# Fitting a nanobody to a DUF86 protein surface

A binder at this site has to cover greasy side chains while accommodating the charged and polar groups beside them. The target is a DUF86 domain-containing protein from Methanoregula sp., possibly just one domain of it. All structures and changes in binding described here are computed, and none has been checked by experiment.

Target sequence: MSGRNTLELIHGILTEITKVSRLIEGYQYEDFYRDEQTYTMVTGCIRNLDTMARQMPTIIQVKYALLPWKELAALEEEVAHADTVTRPGVIWRICTETLPRIQPLVENLIEELEK

Starting nanobody: QVQLVESGGGLVQPGGSLRLSCAASGFTDSIKVMAWFRQAPGKEREGVSWLLLKGDVPTYVDSVKDRFTISRHNANNTVYLQMNMLKPEDTAIYYCAAALSIGNVLYPDAYDYWGQGTQVTVSS

Folding the sequences together gives this model.
């Protein structure tokens, strides 16, 4: 039961990461901050990632410590601490740098747990 | 079986640089993580850096972040540790290790294969 819930959380994390990738496909930064609908959807994905990372059981976070659980659980705080002028840039960096770096880690974990 | 052979250790002055190599041979297809551990005299073996091979994702302990870089050459299963801005506190035997799983890999017990170690001495 708890193993299935953990795997569902991890798949959810990957789903949100890939959704962000699709939403910004082909964008430059200027395209992103001008697109209010995409901006709102991406912000929602970041919130969902933060929530799912916070729900990850401590024993899983300790066992798979190569994954940056604390970084994922801090995404919304990072966005919230940015002022109105810098916030779109912070979100863009999350989408184009942070999440792509984390994606293979999540994929490795799914592969490990499903074997 | 897998064999790991470290090289590149030596004597260097504070502020200097060294590049360690770990050549992996044998049946290496199952390796998930390659890591560097170190052991200073009188201390326990501690983790330094980890490389998740699928995706080439590096991790570092805070004390070496910004000074050390772990990498590999994809053609020959050789993992490197570039060590810059070396300090006397970095003096240790450096060990290469390989794990077949990504669980608990911050700790030595998770590792299935170990090299014999290479000495790094940082002294003026």
């Amino acid at each position: 039961m708890s193993g299935r819930n953990t795997l569902e959380l991890i798949h959810g994390i990957l789903t949100e990461i890939t959704k962000v990738s699709r939403l910004i496909e082909g964008y430059q930064y200027e395209d992103f901050y001008r697109d209010e609908q995409t901006y709102t959807m991406v912000t929602g994905c970041i919130r969902n990632l933060d929530t799912m990372a916070r729900q990850m059981p401590t024993i899983i976070q300790v066992k798979y410590a190569l994954l940056p659980w604390k970084e994922l659980a801090a995404l919304e705080e990072e966005v919230a601490h940015a002022d109105t002028v810098t916030r779109p840039g912070v979100i863009w960096r999350i989408c184009t740098e942070t999440l792509p770096r984390i994606q293979p880690l999540v994929e490795n974990l799914i592969e490990e747990l499903e074997k | 079986q897998v064999q790991l052979v470290e090289s590149g250790g030596g004597l260097v002055q504070p502020g200097g640089s060294l590049r360690l190599s770990c050549a992996a041979s044998g049946f290496t297809d199952s390796i998930k993580v390659m890591a560097w551990f170190r052991q200073a005299p009188g201390k326990e073996r501690e983790g330094v850096s980890w490389l998740l091979l699928k995706g080439d994702v590096p991790t570092y302990v805070d004390s070496v972040k910004d000074r050390f870089t772990i990498s590999r050459h994809n053609a020959n299963n050789t993992v490197y540790l570039q060590m810059n801005m070396l300090k006397p506190e970095d003096t240790a035997i450096y060990y290469c290790a390989a794990a077949l799983s990504i669980g608990n890999v911050l700790y030595p017990d998770a590792y299935d294969y170990w090299g014999q170690g290479t000495q790094v001495t940082v002294s003026s």

Numbering runs sequentially along each chain, without an antibody scheme. The target presents a loop, Tyr64 to Leu66, next to a helix bearing Pro104, Leu105, Asn108, Leu109, Glu111 and Glu112. The binder's CDR2 and CDR3 loops each reach both features. Every trial makes its swaps in the baseline, the best design so far.

## V105M

Binder Val105, in CDR3, rests against target Leu66. How does V105M change predicted binding?

It erodes binding severely. The variant has no reliable modelled placement, so its contacts cannot be read. A long methionine may not fit where compact valine sits.

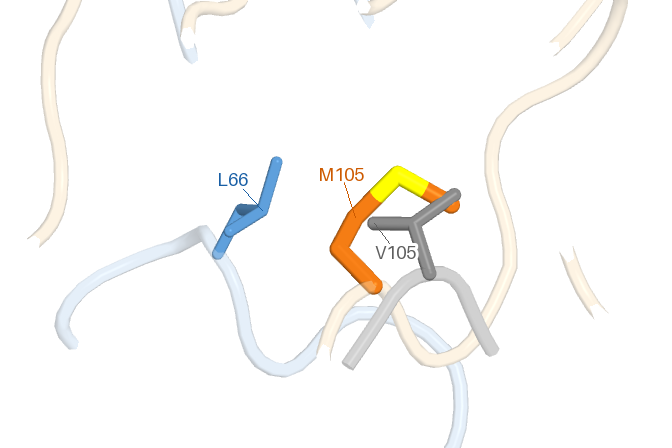
V105M near target Leu66, with the variant overlaid on the earlier pose, the old side chain gray, the new one orange and the target blue. Only one of the repeated predictions is pictured each time, with dashes for its possible hydrogen bonds; only those that persist from model to model count as bonds in the text.

## I102L+Y111M

In CDR3, binder Ile102 lies against target Tyr64, Asn108, Leu109 and Glu112, while binder Tyr111 has no lasting target contact. Is this variant predicted to bind more tightly than the baseline?

Yes, and it becomes the baseline. Leu102 keeps those neighbours and adds a backbone hydrogen bond to target Glu112, while Met111 stays off the interface. Binder Asn104 now leans on target Lys63. Binder Ser101 loses its hydrogen bond to target Glu112, and binder Lys32 loses its salt bridge to target Glu111 and nears the like-charged target Lys115. Leucine may fit better, but this trial cannot separate the swaps.

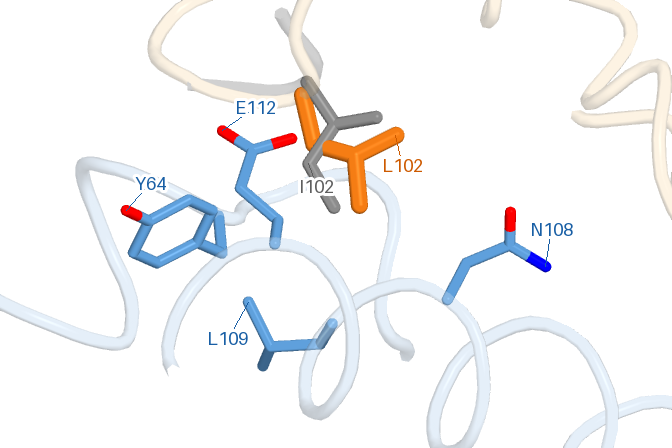
I102L with target Tyr64, Asn108, Leu109 and Glu112.

## G55E

Binder Gly55, in CDR2, grazes target Pro104. Can G55E out-bind the baseline in the model?

No, it falls far short. Glu55 meets target Pro104 and hydrogen-bonds to target Asn108, but binder Leu52 and Lys54 lose their hold on Asn108, including Lys54's backbone hydrogen bond. The added side chain probably disrupts a loop shape that glycine allows.

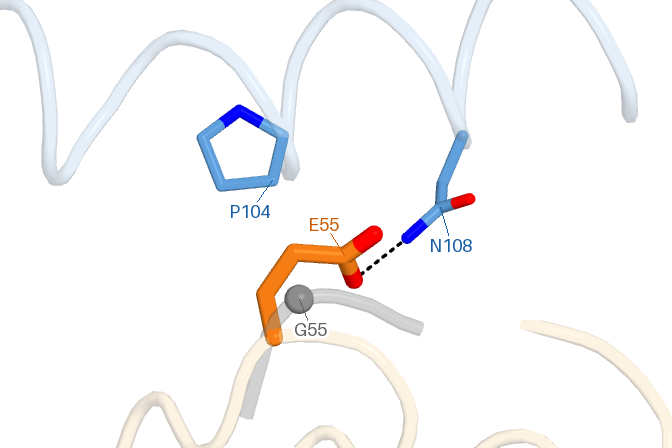
G55E with target Pro104 and Asn108.

## S101R

Binder Ser101, in CDR3, now only brushes target Glu112. Is S101R expected to increase affinity?

No, a decrease is expected. Arg101 lies against target Glu112 and forms a salt bridge with it, but also approaches target Lys115. Repulsion or extra bulk may outweigh the new pairing.

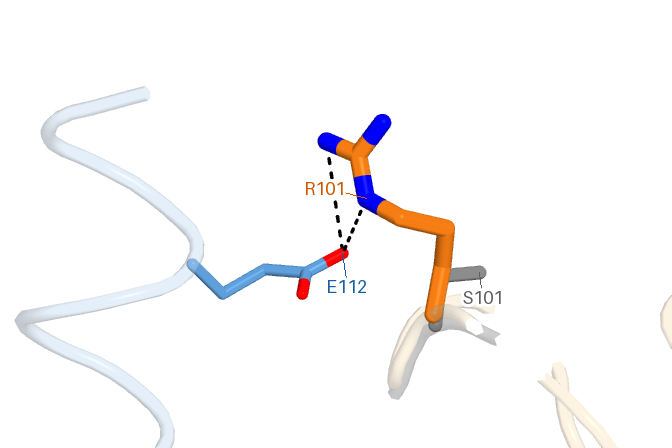
S101R with target Glu112.

## S101A

The same lightly engaged Ser101, beside target Glu112, becomes alanine. Is the variant a stronger binder by prediction?

No, it is weaker. Ala101 still skims target Glu112, but binder Val33 loses target Leu66, and binder Lys54 loses its backbone hydrogen bond to target Asn108. With arginine also unfavorable, this position seems to suit something both small and polar.

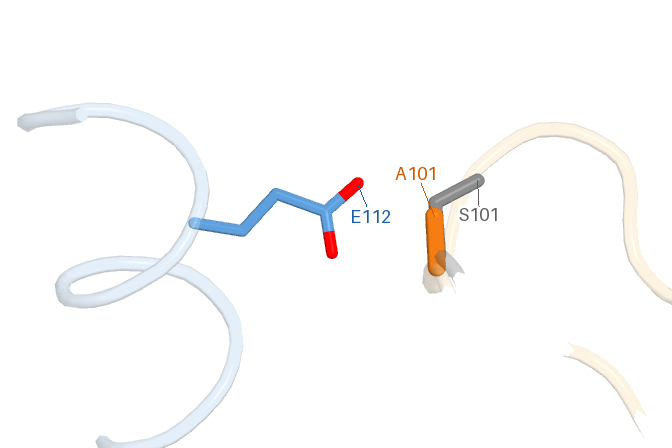
S101A with target Glu112.

## G103A

Binder Gly103, in CDR3, makes glancing contact with target Lys63, Tyr64 and Glu112. True or false: G103A is predicted to cost some binding?

False; it gains binding and is carried into the baseline. Ala103 settles against target Lys63 and Tyr64, and binder Ser101 regains its hydrogen bond to target Glu112. The methyl group probably fills a small gap and may steady the loop.

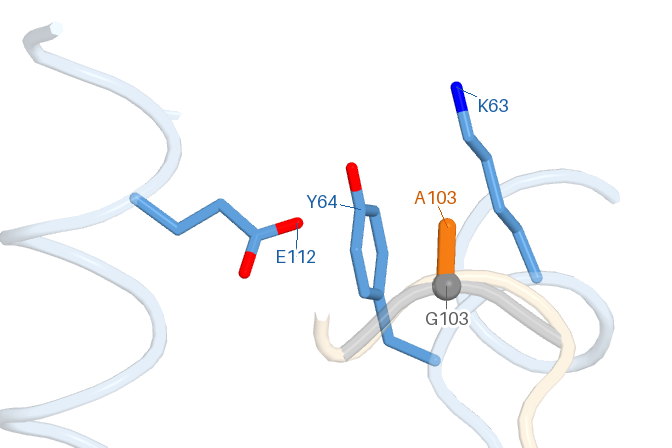
G103A with target Lys63, Tyr64 and Glu112.

## L52Y+V105L

Binder Leu52, in CDR2, covers target Pro104, Leu105 and Asn108, and binder Val105 touches target Leu66. What does enlarging both do to predicted binding?

It weakens binding sharply. Tyr52 keeps target Leu105 but trades Pro104 and Asn108 for Leu66, which binder Leu105 also touches. Binder Thr59 loses target Leu66, and binder Leu102 loses target Leu109. Crowding is plausible, though neither swap can be blamed individually.

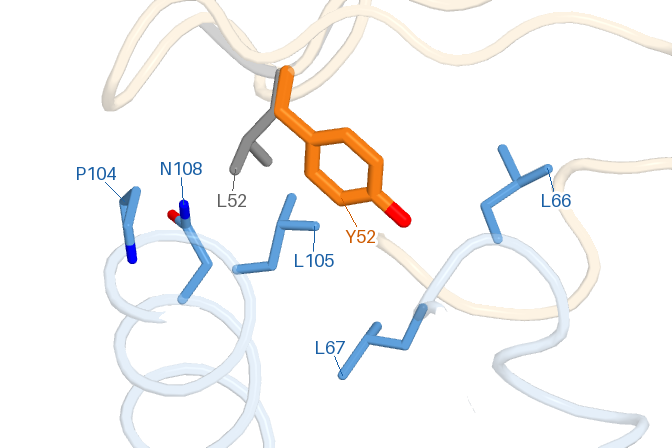
L52Y with target Leu66, Leu67, Pro104, Leu105 and Asn108.

## L102M

Binder Leu102 sits among target Tyr64, Asn108, Leu109 and Glu112. Does the L102M variant bind more tightly in the model?

No, about as tightly, and leucine stays. Met102 keeps those partners and the backbone hydrogen bond to Glu112, although binder Leu52 slips off target Pro104. Flexible methionine apparently fills the space much as leucine does.

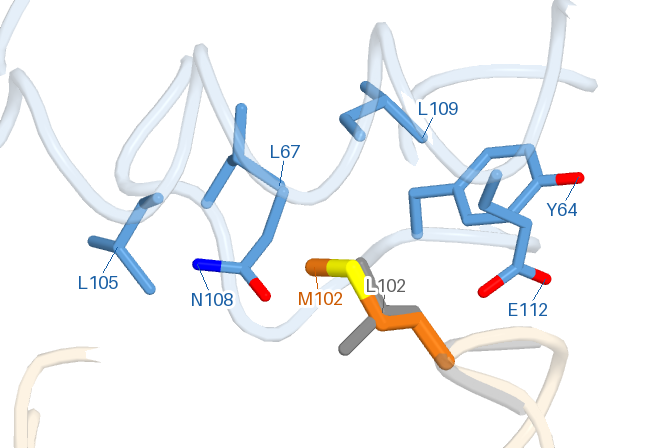
L102M with target Tyr64, Leu67, Leu105, Asn108, Leu109 and Glu112.

## V33T

Binder Val33, in CDR1, just reaches target Leu66. Can V33T be expected to out-bind the baseline?

No, it falls short. Thr33 makes the same faint contact, so the contacts offer no explanation. A hydroxyl may be less welcome than a methyl in these greasy surroundings.

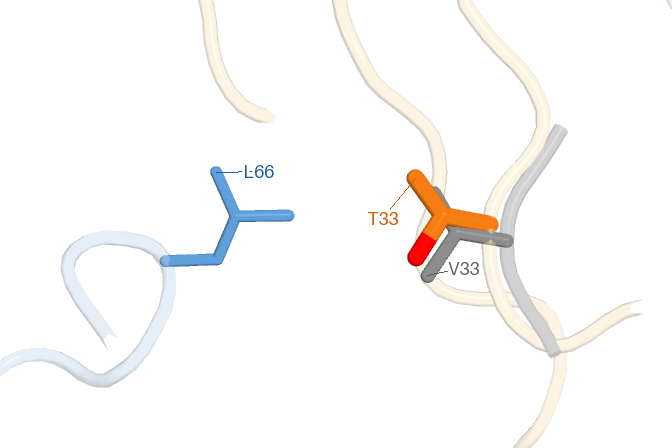
V33T with target Leu66.

## A110G

Binder Ala110, in CDR3, has no persistent contact with the target. Is A110G expected to raise affinity?

Yes, an increase is expected, and the swap joins the baseline. Gly110 also stays clear of the target, but binder Leu106 now reaches target Leu66. The effect is presumably indirect, perhaps through glycine's greater backbone freedom.

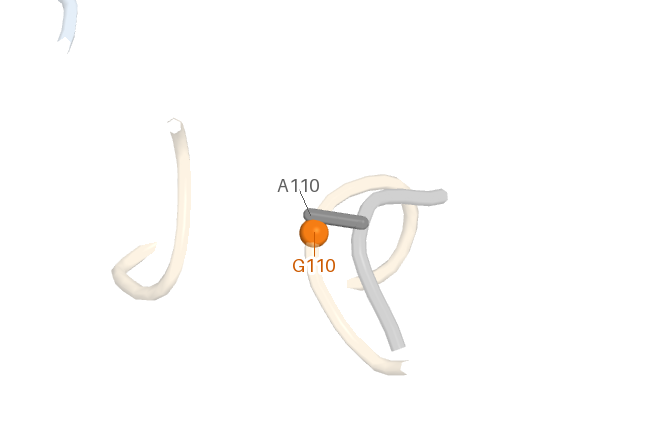
A110G, with no target residue near enough to draw.

## D109S

Binder Asp109, in CDR3, likewise makes no regular target contact. Is D109S a stronger binder in the prediction?

No, it binds about as well, and the baseline stands. Ser109 remains off the interface, and binder Leu106 loses target Leu66. Neither that contact nor the charge seems essential.

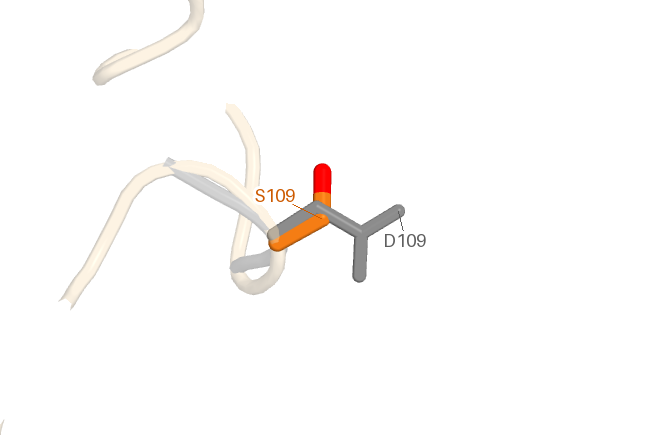
D109S, with no target residue within drawing range.

## D112N

Binder Asp112 is another CDR3 residue without a stable target partner. True or false: D112N would cost predicted binding?

False; binding is retained without a gain, so aspartate stays. Asn112 finds no partner either. Binder Leu106 again lets go of target Leu66, suggesting that this contact alone does not explain the benefit of A110G.

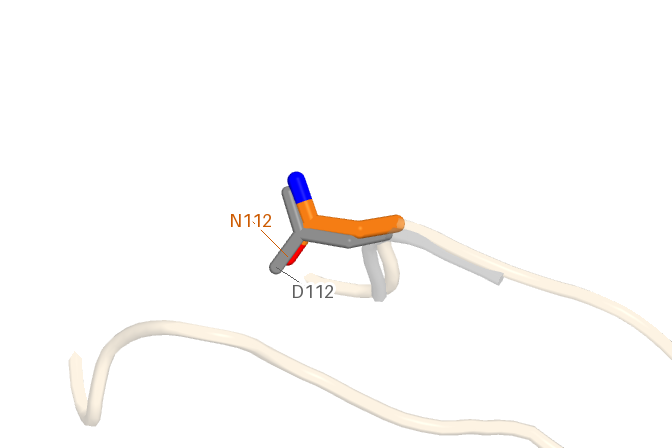
D112N, with no target residue close enough to show.

## L102I

Binder Leu102, bordered by target Tyr64, Asn108, Leu109 and Glu112, returns to isoleucine. How does this change computed binding?

It erodes binding. Ile102 keeps the backbone hydrogen bond to target Glu112 but no longer lies snugly against that residue, and binder Leu106 loses target Leu66. Isoleucine branches next to the backbone, unlike leucine and methionine, and that shape probably fits less well. This supports a role for I102L in the earlier paired swap.

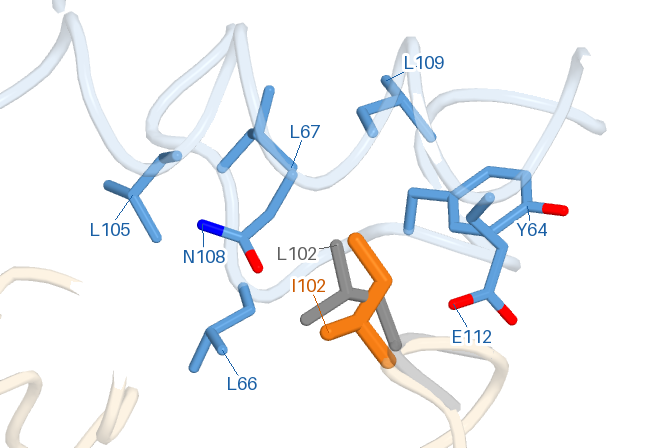
L102I with target Tyr64, Leu66, Leu67, Leu105, Asn108, Leu109 and Glu112.

## T59K+L106I

Binder Thr59, in CDR2, touches target Leu66, and binder Leu106, in CDR3, spans target Ala65 and Leu66. Is the variant predicted to bind more tightly?

No, less tightly. Lys59 still meets target Leu66, while Ile106 keeps only Ala65. Binder Lys54 gains contact with target Asn108, and binder Leu52 loses target Pro104. Either a charge beside leucine or the changed branching could be responsible.

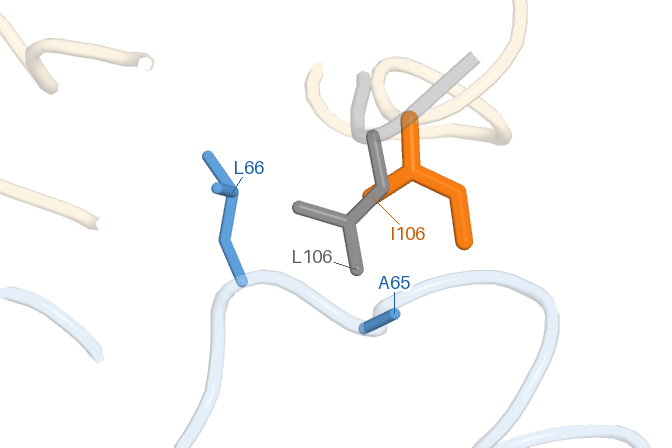
L106I with target Ala65 and Leu66.

## N104Q

Binder Asn104, in CDR3, forms a backbone-to-backbone hydrogen bond with target Lys63. Can N104Q out-bind the baseline computationally?

No, it ties, and asparagine stays. Gln104 makes the same bond, which likely tolerates the longer side chain because only main-chain atoms take part.

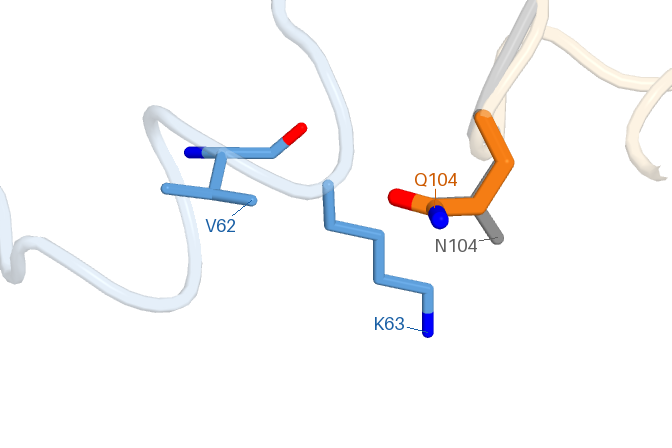
N104Q with target Val62 and Lys63.

## V57I

Binder Val57, in CDR2, sits against target Pro104 and Leu105. Is V57I expected to increase affinity?

No, a decrease is expected. Ile57 keeps both contacts, but binder Leu52 loses target Pro104. The extra carbon may crowd this patch, although L102M lost the same contact without a predicted penalty.

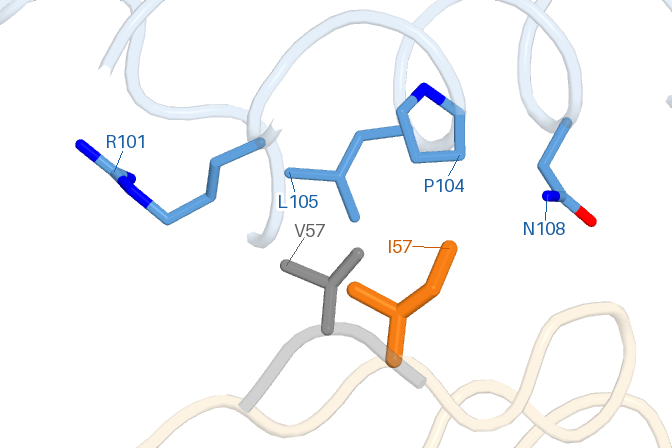
V57I with target Arg101, Pro104, Leu105 and Asn108.

## L106S

Binder Leu106 covers target Ala65 and Leu66. Does L106S make a stronger predicted binder?

No, a weaker one. Ser106 only grazes target Ala65. Binder Val33 and Lys54 pick up target Leu66 and Asn108 respectively, while binder Leu52 loses target Pro104. Serine is probably too small and polar to cover the target loop.

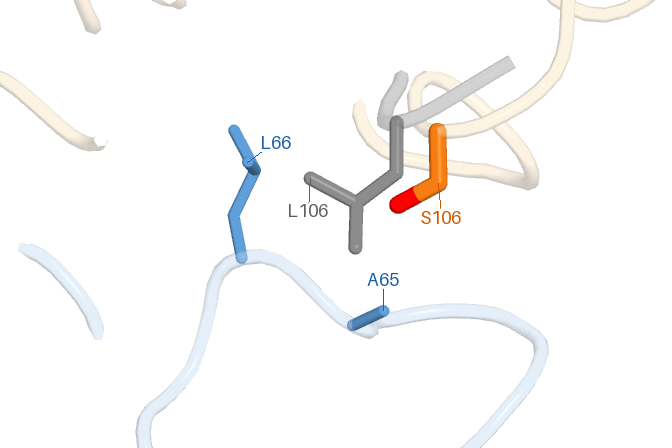
L106S with target Ala65 and Leu66.

## L52N

Binder Leu52 lies across target Pro104, Leu105 and Asn108. True or false: L52N would cost binding in the model?

True, and the loss is large. Asn52 keeps target Leu105 and hydrogen-bonds to target Asn108. Binder Lys54 moves against target Pro104 and Asn108 but loses its backbone hydrogen bond. Binder Val57 loses target Pro104, and binder Val33 replaces Leu106 against target Leu66. The new hydrogen bond apparently cannot make up for leucine's nonpolar fit.

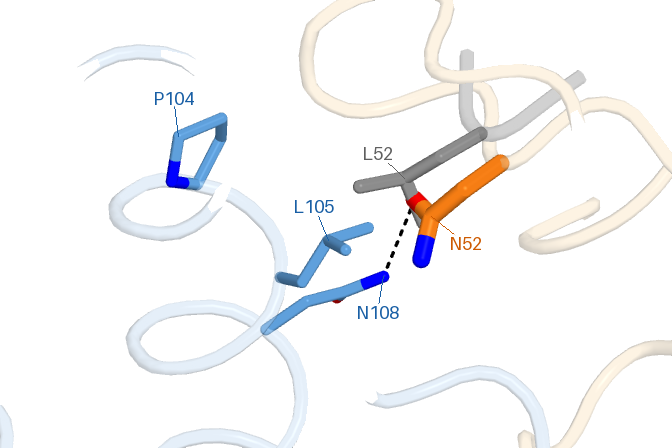
L52N with target Pro104, Leu105 and Asn108.

## The resulting design

The best design carries I102L+G103A+A110G+Y111M, all in CDR3. It is predicted to bind far better than the starting nanobody, and its interface is modelled with confidence.

Final sequence: QVQLVESGGGLVQPGGSLRLSCAASGFTDSIKVMAWFRQAPGKEREGVSWLLLKGDVPTYVDSVKDRFTISRHNANNTVYLQMNMLKPEDTAIYYCAAALSLANVLYPDGMDYWGQGTQVTVSS

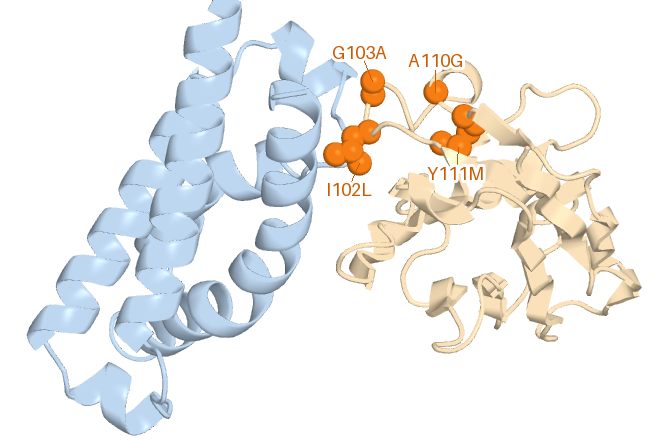
The whole final complex, with the target pale blue, the binder pale orange and side chains that differ from the start as orange spheres.

## What this target wants

The predictions favor closely sized nonpolar side chains. Against the target helix, these are binder Leu52 and Val57 over Pro104 and Leu105, and leucine or methionine at binder position 102 between Tyr64 and Leu109. Binder Trp50, Thr59, Val105 and Leu106 surround target Leu66, with Val33 nearby, while binder Ala103 lies against target Lys63.

Polar contacts frame this packing. Backbone hydrogen bonds link binder Lys54, Leu102 and Asn104 to target Asn108, Glu112 and Lys63, respectively. Binder Ser101 hydrogen-bonds to target Glu112, and binder Lys32 and Lys54 form salt bridges with target Glu112 and Glu111. Glycine is favored at binder positions 55 and 110, whereas 104, 109 and 112 tolerate the polar swaps tried.

The predictions argue against extra bulk at binder positions 55, 57 and 105, polar replacements at 33, 52 and 106, isoleucine at 102, and arginine or alanine at 101. A new hydrogen bond or salt bridge is not enough by itself: G55E, S101R and L52N each add one, and each is predicted to bind more weakly.